# Shaping a minibinder for the Ig-like domain of endoglucanase C

A tryptophan on a surface loop is the landmark of this binding site, on the Ig-like domain of endoglucanase C from Cellulomonas fimi. Around it lie another tryptophan, arginines, nonpolar strand residues and a short helix. All structures and outcomes here are computed predictions, and none comes from an experiment.

Target sequence: AAPVVTQHPADVRARVGTRAVFRAAADGYPTPCVVWQVRWGGGSWRPIPWATSTTLSVPVTVLAAGTEYRAVFTNAVGTAATEPAELAVQ

Starting minibinder, 93 residues: SKLVEDRSAVLRAADGNIEILLFVRRYEDGRVEAAAFAKFRATPEQEEEKFKKLAEASEKFLELLKKGSFEEALEAFAKDLSEAFGTKVTYTQ

Folding the sequences together gives this model.
């Protein structure tokens, strides 16, 4: 069965110098793999090549302002993306 | 505002313990946006120390990026990180 998202990441508020953690999950057979993607202010999504766990930990710097994240789950049958989650840098 | 520059780079420490994927966008109205994603090969304590130094260097990088070219800001960022990490940091685009 194609991937179906079962957990969407939540928005995170975090201060510079801390970590922001995003979590996602999907059901599917074969078991889906995951790659996280990032965008700025509604722009195009870009993959984060090494972000292949259902947990994404983002070190928060001033550079993270305005970023959003989503997980994209893929198996041989299909693909499904989560809703985006915003990182609000305080 | 229309995107007018879309650049990226990978910075790597010579000791193999840090790789940083850097994205930069510039818009027609002069705004800049950037994001950096670090992969550490270090103990949790070492990773925390390196993250703090990355955060400090990132502030200067953003200011330089707002005032000048991507290439100038990137060169300064690599230099600052080399000093902060105590190992040579180089980059590819």
């Amino acid at each position: 069965a194609a991937p179906v998202v079962t957990q969407h990441p939540a928005d995170v508020r975090a201060r510079v110098g801390t970590r922001a953690v995003f979590r996602a999950a999907a059901d599917g057979y074969p078991t889906p793999c995951v790659v996280w993607q990032v965008r700025w202010g509604g722009g195009s999504w870009r993959p984060i090549p090494w972000a292949t766990s259902t947990t994404l930990s983002v070190p928060v710097t001033v550079l993270a302002a305005g970023t959003e994240y989503r997980a994209v789950f893929t198996n041989a049958v299909g693909t499904a993306a989560t809703e985006p989650a915003e990182l609000a840098v305080q | 505002s229309k995107l007018v520059e879309d650049r990226s780079a990978v910075l790597r420490a010579a000791d193999g313990n840090i790789e940083i994927l850097l994205f930069v966008r510039r818009y027609e109205d002069g705004r800049v946006e950037a994001a950096a994603f670090a992969k550490f090969r270090a103990t949790p304590e070492q990773e925390e120390e390196k993250f703090k130094k990355l955060a400090e260097a990132s502030e200067k990088f953003l200011e330089l990026l707002k005032k000048g070219s991507f290439e100038e800001a990137l060169e300064a960022f690599a230099k600052d990180l080399s000093e902060a990490f105590g190992t040579k940091v180089t980059y590819t685009q």

The binder's second and third strands face target Trp40, Arg46 and Trp50 and a hydrophobic patch formed by Val38, Ile48 and Tyr69. Its first helix lies against target Arg19 and the stretch from Pro59 to Leu63. Each variant is made from, and compared with, the best design so far, called the reference.

## R25Y

Problem: Binder Arg25, on the second strand, touches target Trp40 and lies near the like charge of target Arg46. What does tyrosine do here?

Solution: R25Y lowers predicted affinity. The charge repulsion should be gone, but the variant cannot be placed reliably on the target, so no new contacts explain the loss.

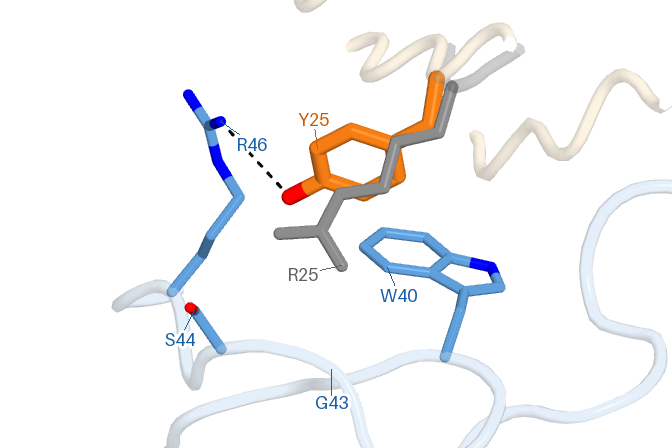
R25Y beside target Trp40 and Arg46, with the old side chain gray, the new one orange and target residues blue. In every panel, a dashed line is a polar contact in that particular model; the description keeps to bonds found in a majority of the models.

## E33Y

Problem: Binder Glu33, on the third strand, also rests against target Trp40. How does an aromatic ring compare?

Solution: With E33Y, predicted affinity is about the same. The tyrosine meets target Gly41 instead. Binder Arg25 gains a hydrogen bond to the backbone of target Trp40, while the backbone of binder Ala34 loses its bond to that residue. These shifts may cancel out.

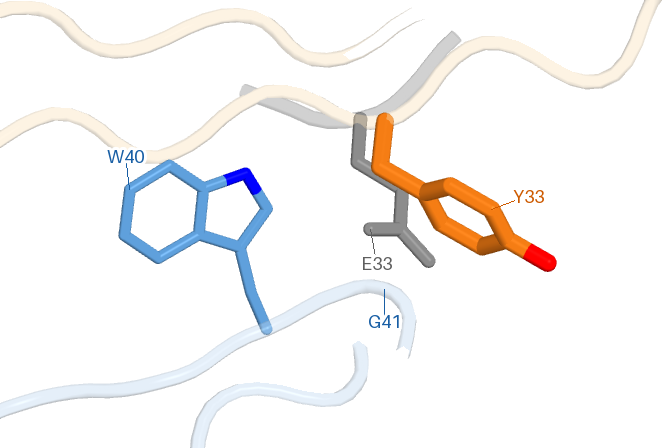
E33Y with target Trp40 and Gly41.

## R25F and F37K

Problem: Binder Phe37, on the third strand, covers the target's hydrophobic patch. What if it becomes lysine while binder Arg25 becomes phenylalanine?

Solution: Predicted affinity is lower for R25F with F37K. No trustworthy arrangement of the complex emerges. A charge on a nonpolar patch could be costly, as could a rigid ring beside target Trp40, but the effects cannot be separated.

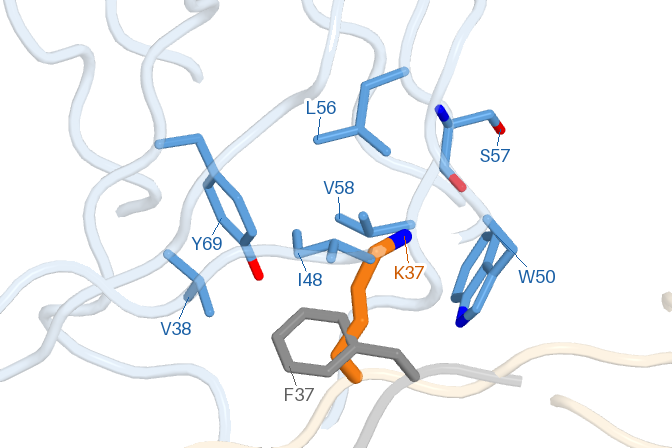
F37K with target Val38, Ile48, Trp50 and Tyr69.

## R25T

Problem: What happens when binder Arg25 gives way to threonine, which is short, neutral and common in strands?

Solution: R25T leaves predicted affinity essentially unchanged. Threonine only grazes target Trp40 and Arg46, so relief from repulsion may offset the lost packing. The starting design remains the reference.

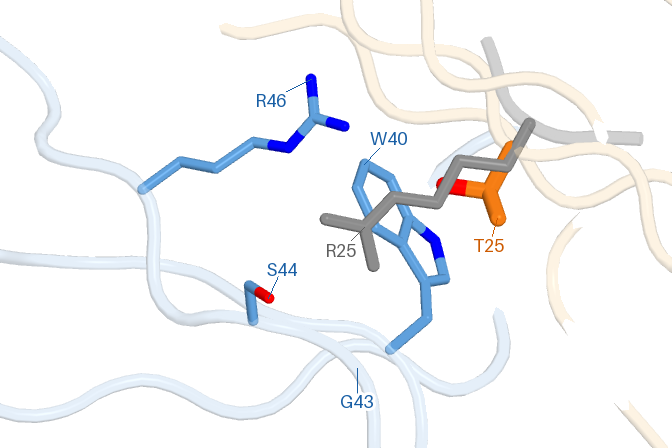
R25T near target Trp40, Ser44 and Arg46.

## A35D

Problem: Binder Ala35, on the third strand, sits against target Trp40. How does aspartate fare in its place?

Solution: A35D gives lower predicted affinity. The modelled complex is too uncertain to supply contacts. One plausible cause is that a carboxylate must shed water to occupy a space that suited a methyl group.

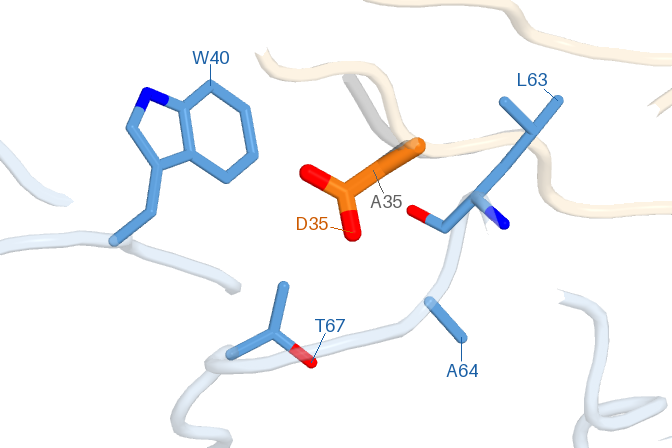
A35D among target Trp40, Leu63, Ala64 and Thr67.

## F37I

Problem: Binder Phe37 contacts target Val38, Ile48 and Tyr69. What follows from exchanging its ring for a branched isoleucine?

Solution: Predicted affinity is far higher with F37I, and this variant becomes the reference. Isoleucine keeps the contacts with target Val38 and Tyr69, while binder Leu21 takes over target Ile48. Binder Arg25 now hydrogen bonds to the backbone of target Trp40 and Gly41 and is no longer close to target Arg46.

The salt bridge from binder Asp6 to target Arg46 disappears, as does the backbone hydrogen bond from binder Ala34. A smaller side chain that is still hydrophobic may let the sheet settle into a fit worth those losses.

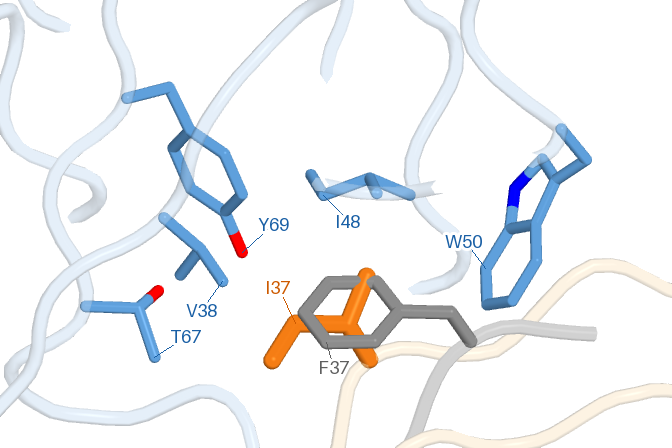
F37I with target Val38, Ile48, Thr67 and Tyr69.

## F23P

Problem: Binder Phe23 lies within the second strand, against target Trp40 and Arg46. What is the effect of proline?

Solution: F23P makes predicted affinity far lower. Proline touches the same target residues, but binder Arg25, Phe40 and Ser58 lose contacts with target Gly41, Arg19 and Thr61, respectively. Proline has a constrained backbone and no amide hydrogen, so it may distort the strand and disturb distant parts of the interface.

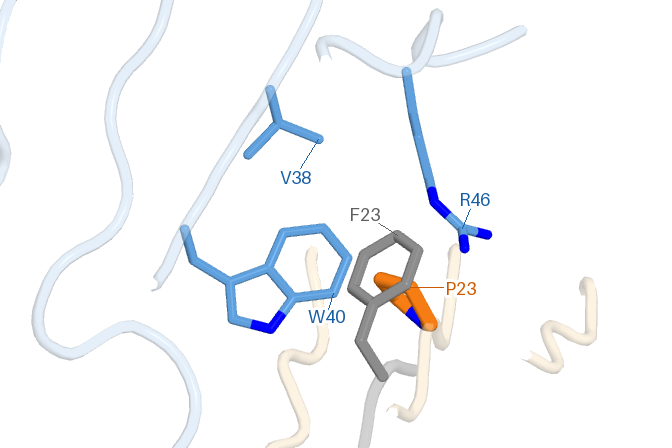
F23P with target Val38, Trp40 and Arg46.

## I20Q and I37K

Problem: Binder Ile20, on the second strand, only brushes target Trp50, while binder Ile37 sits on the hydrophobic patch. What if they become glutamine and lysine?

Solution: Together, I20Q and I37K give far lower predicted affinity. The glutamine remains marginal to the interface. The lysine leaves target Val38 and lies among Ile48, Leu56, Val58 and Tyr69, none of which can balance its charge. That is a likely cost, although I20Q could also unsettle the binder's fold.

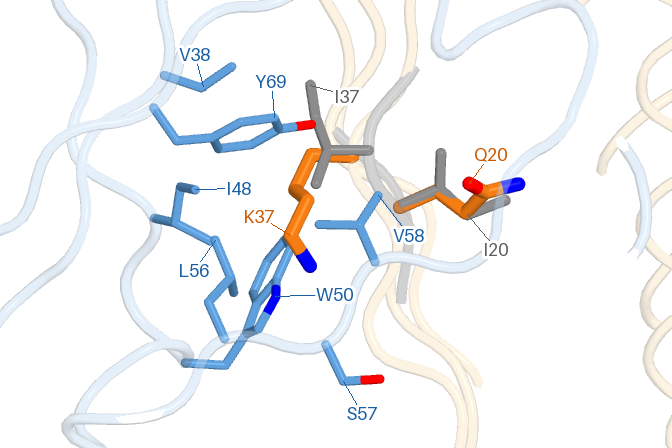
I37K and I20Q with target Val38, Ile48, Trp50, Leu56, Val58 and Tyr69.

## A35S

Problem: How does the interface respond when binder Ala35 acquires a hydroxyl group as serine?

Solution: Predicted affinity holds roughly steady with A35S. Serine stays against target Trp40 and adds a hydrogen bond to the backbone of target Ala65, while binder Ile37 shifts from target Val38 to Val58. Given the result with aspartate, this position seems to accept a small polar group more readily than a charge.

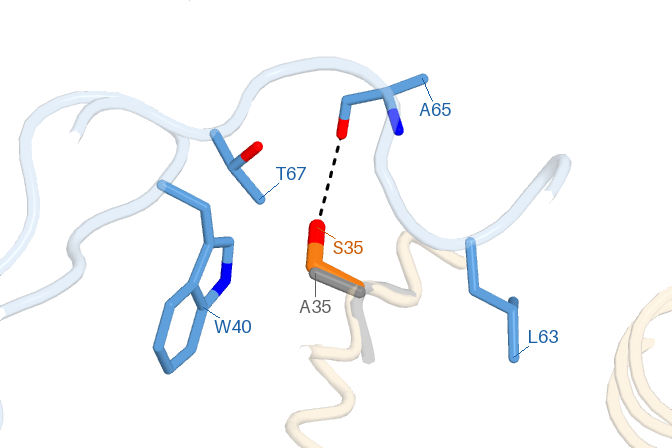
A35S with target Trp40, Leu63, Ala65 and Thr67.

## K39I

Problem: Binder Lys39, on the third strand, lies against target Trp50. What does isoleucine do beside that ring?

Solution: K39I sends predicted affinity far lower. Isoleucine contacts target Pro49 instead, binder Leu21 loses target Ile48 and Trp50, and binder Arg25 loses its hydrogen bond to target Trp40. Lysine's long chain and positive tip may suit an indole ring in a way that a short, branched side chain cannot.

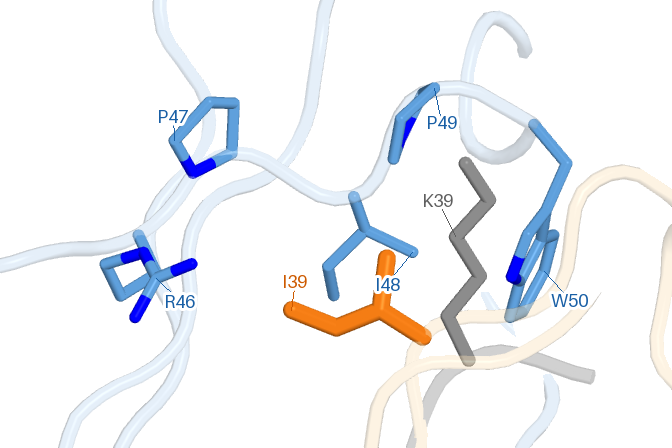
K39I, with the old binder laid onto the new pose, near target Ile48, Pro49 and Trp50.

## V24N

Problem: Binder Val24 sits on the second strand, between Phe23 and Arg25. What comes of making it asparagine?

Solution: V24N has little effect on predicted affinity. Both side chains make only glancing contact with target Trp40. Neighbouring strand residues point in opposite directions, so this one probably faces mostly away from the target.

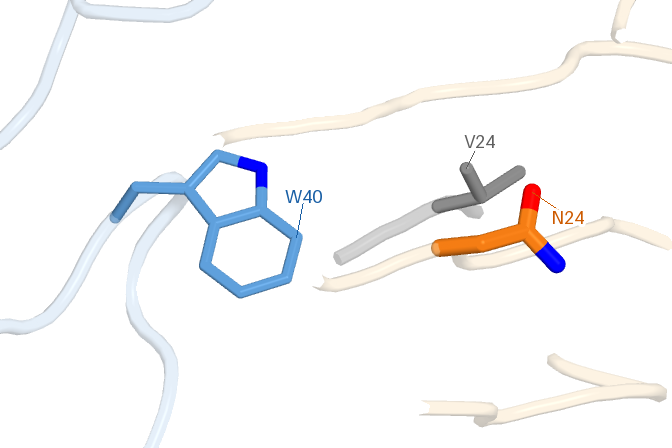
V24N with target Trp40.

## R25Y alongside Ile37

Problem: In the reference carrying F37I, binder Arg25 hydrogen bonds to the backbone of target Trp40 and Gly41. How does tyrosine fare in this setting?

Solution: Predicted affinity is again lower with R25Y. The ring touches target Trp40, but the hydrogen bonds vanish. The salt bridge from binder Asp6 to target Arg46 returns, apparently without making up for them.

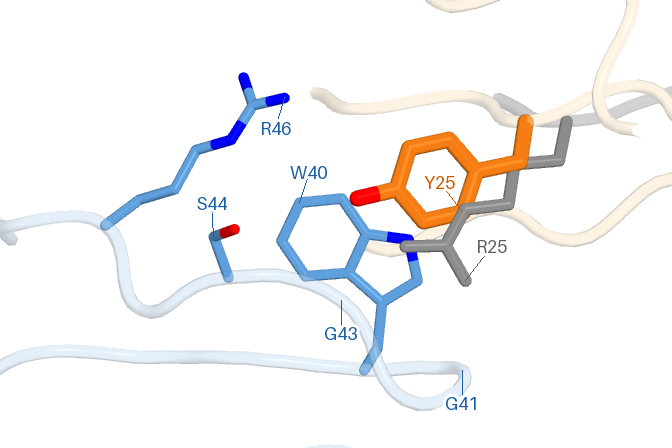
R25Y with target Trp40, Gly41 and Arg46.

## F51Y

Problem: Binder Phe51, on the first helix, meets target Gly17, Thr18 and Pro59. What does adding a hydroxyl to its ring do?

Solution: F51Y lowers predicted affinity. Tyrosine keeps those contacts and also reaches target Arg19, but hydrogen bonds are lost between the backbone of binder Phe40 and target Arg19, and between binder Arg25 and target Gly41. Accommodating the hydroxyl may nudge the binder out of position.

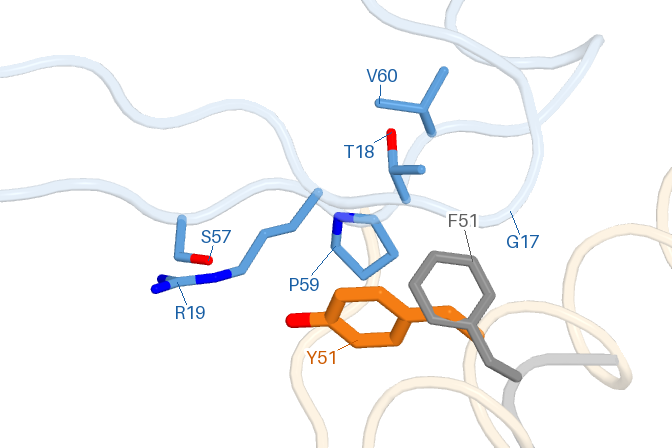
F51Y with target Gly17, Thr18, Arg19 and Pro59.

## S8E

Problem: Binder Ser8, on the first strand, is just within reach of target Arg46. What does a negative glutamate change?

Solution: S8E yields about the same predicted affinity. A salt bridge to target Arg46 does form, but at the rim of an interface, competition from water may leave such a pair with little net value.

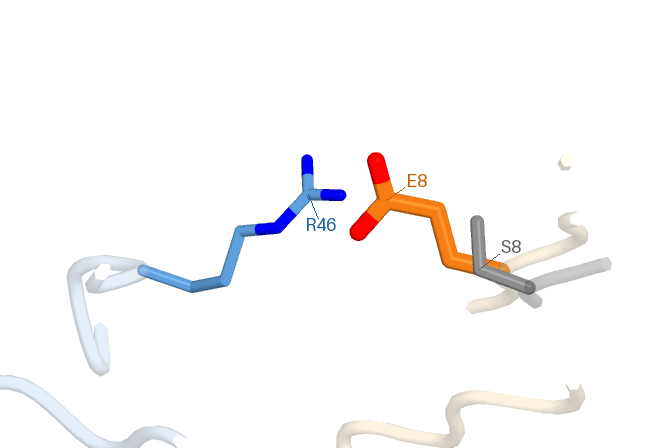
S8E with target Arg46.

## F40I

Problem: Binder Phe40, on the third strand, touches target Arg19 and Pro59, and its backbone hydrogen bonds to that arginine. How does isoleucine compare?

Solution: Predicted affinity is higher with F40I, which joins F37I in the reference. Isoleucine keeps target Pro59 but gives up the interactions with Arg19. Meanwhile, binder Phe51 gains target Arg19 and binder Leu54 gains target Pro59, suggesting that the smaller side chain makes room for the helix.

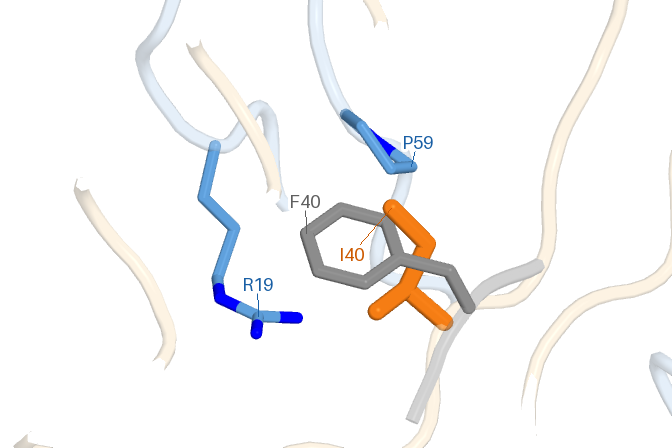
F40I with target Arg19 and Pro59.

## E19L and K39L

Problem: Binder Glu19 and Lys39 meet target Trp50 from the second and third strands. What if both become leucine?

Solution: E19L with K39L results in lower predicted affinity. Both leucines touch target Trp50, and they add target Pro49 and Ile48, respectively, yet binder Leu21 loses its hold on the tryptophan. The contacts do not clearly explain the decline, and neither replacement can be blamed alone.

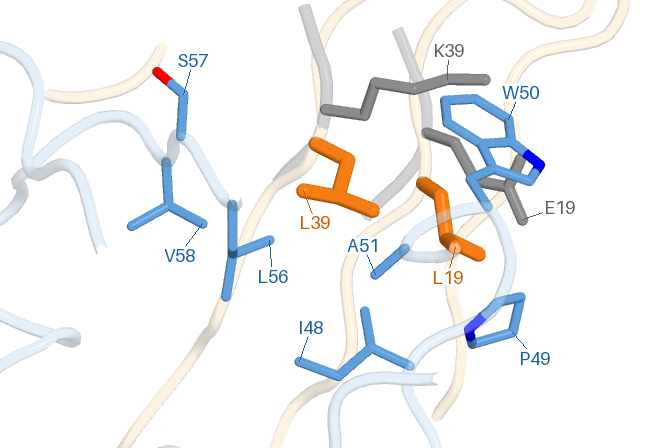
K39L and E19L with target Ile48, Pro49 and Trp50.

## F23G and F51I

Problem: Binder Phe23 contacts target Trp40 and Arg46, while binder Phe51 spans target Gly17 to Arg19 and Pro59. What happens when they become glycine and isoleucine, respectively?

Solution: F23G with F51I gives higher predicted affinity, and both enter the reference. Glycine hardly reaches the target, but binder Leu21 now touches target Arg46, and the backbone of binder Leu22 hydrogen bonds to it. Removing the ring may let that arginine approach the strand.

Binder Ile51 keeps the old contacts except target Thr18. The backbone of binder Ile40 bonds to target Arg19 again, while binder Ala38 and Leu54 leave target Pro59. Either replacement, or both, could account for the gain.

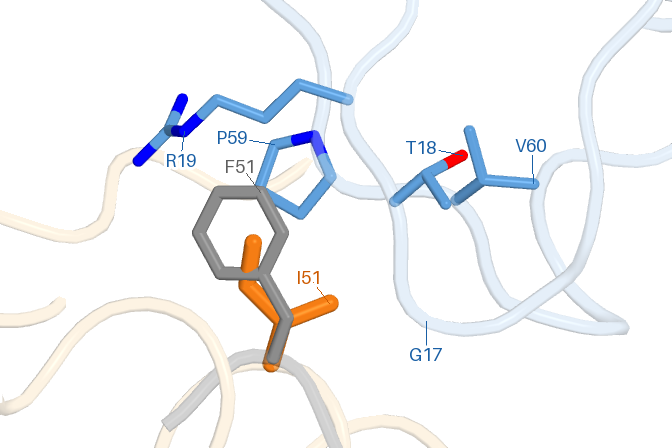
F51I with target Gly17, Thr18, Arg19 and Pro59.

## F23G, F37I, F40I and F51I together

The best design overall carries these four replacements. Its predicted affinity is far higher than that of the start, and its interface is modelled with confidence.

Final sequence: SKLVEDRSAVLRAADGNIEILLGVRRYEDGRVEAAAIAKIRATPEQEEEKIKKLAEASEKFLELLKKGSFEEALEAFAKDLSEAFGTKVTYTQ

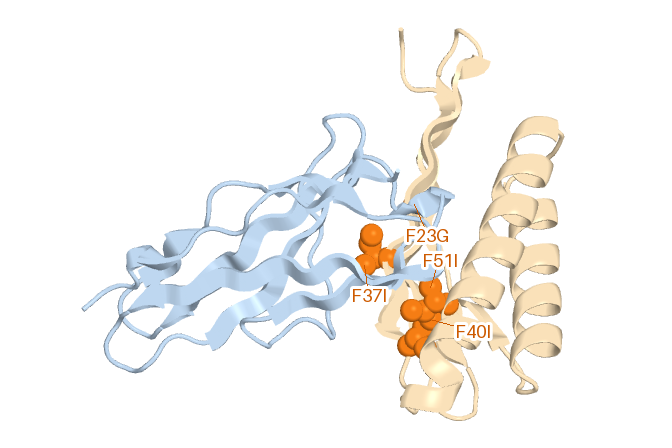
The whole final complex, with the target pale blue, the binder pale orange and the side chains that differ from the start as orange spheres.

## What this target wants from a binder

The predictions favor compact hydrophobic side chains: isoleucine at binder position 37 against target Val38, Thr67 and Tyr69, and at position 40 against target Pro59. Binder Ile51 and Gly23 are favored as a pair. On the binder's helix, Glu47 forms a salt bridge with target Arg19, and Phe61 and Leu62 cover target Leu63, though no variant tests these three positions.

Around the tryptophans, the predictions favor keeping long, flexible side chains. Binder Lys39 lies against target Trp50 together with binder Glu19 and Leu21, and binder Arg25 reaches the backbone of target Trp40. Binder position 35 is best kept small and uncharged.

They disfavor proline at binder position 23, an aromatic ring at 25, aspartate at 35, isoleucine at 39, tyrosine at 51 and probably lysine at 37. An added hydrogen bond or salt bridge need not raise predicted affinity, so judge each replacement by how the whole interface fits around it.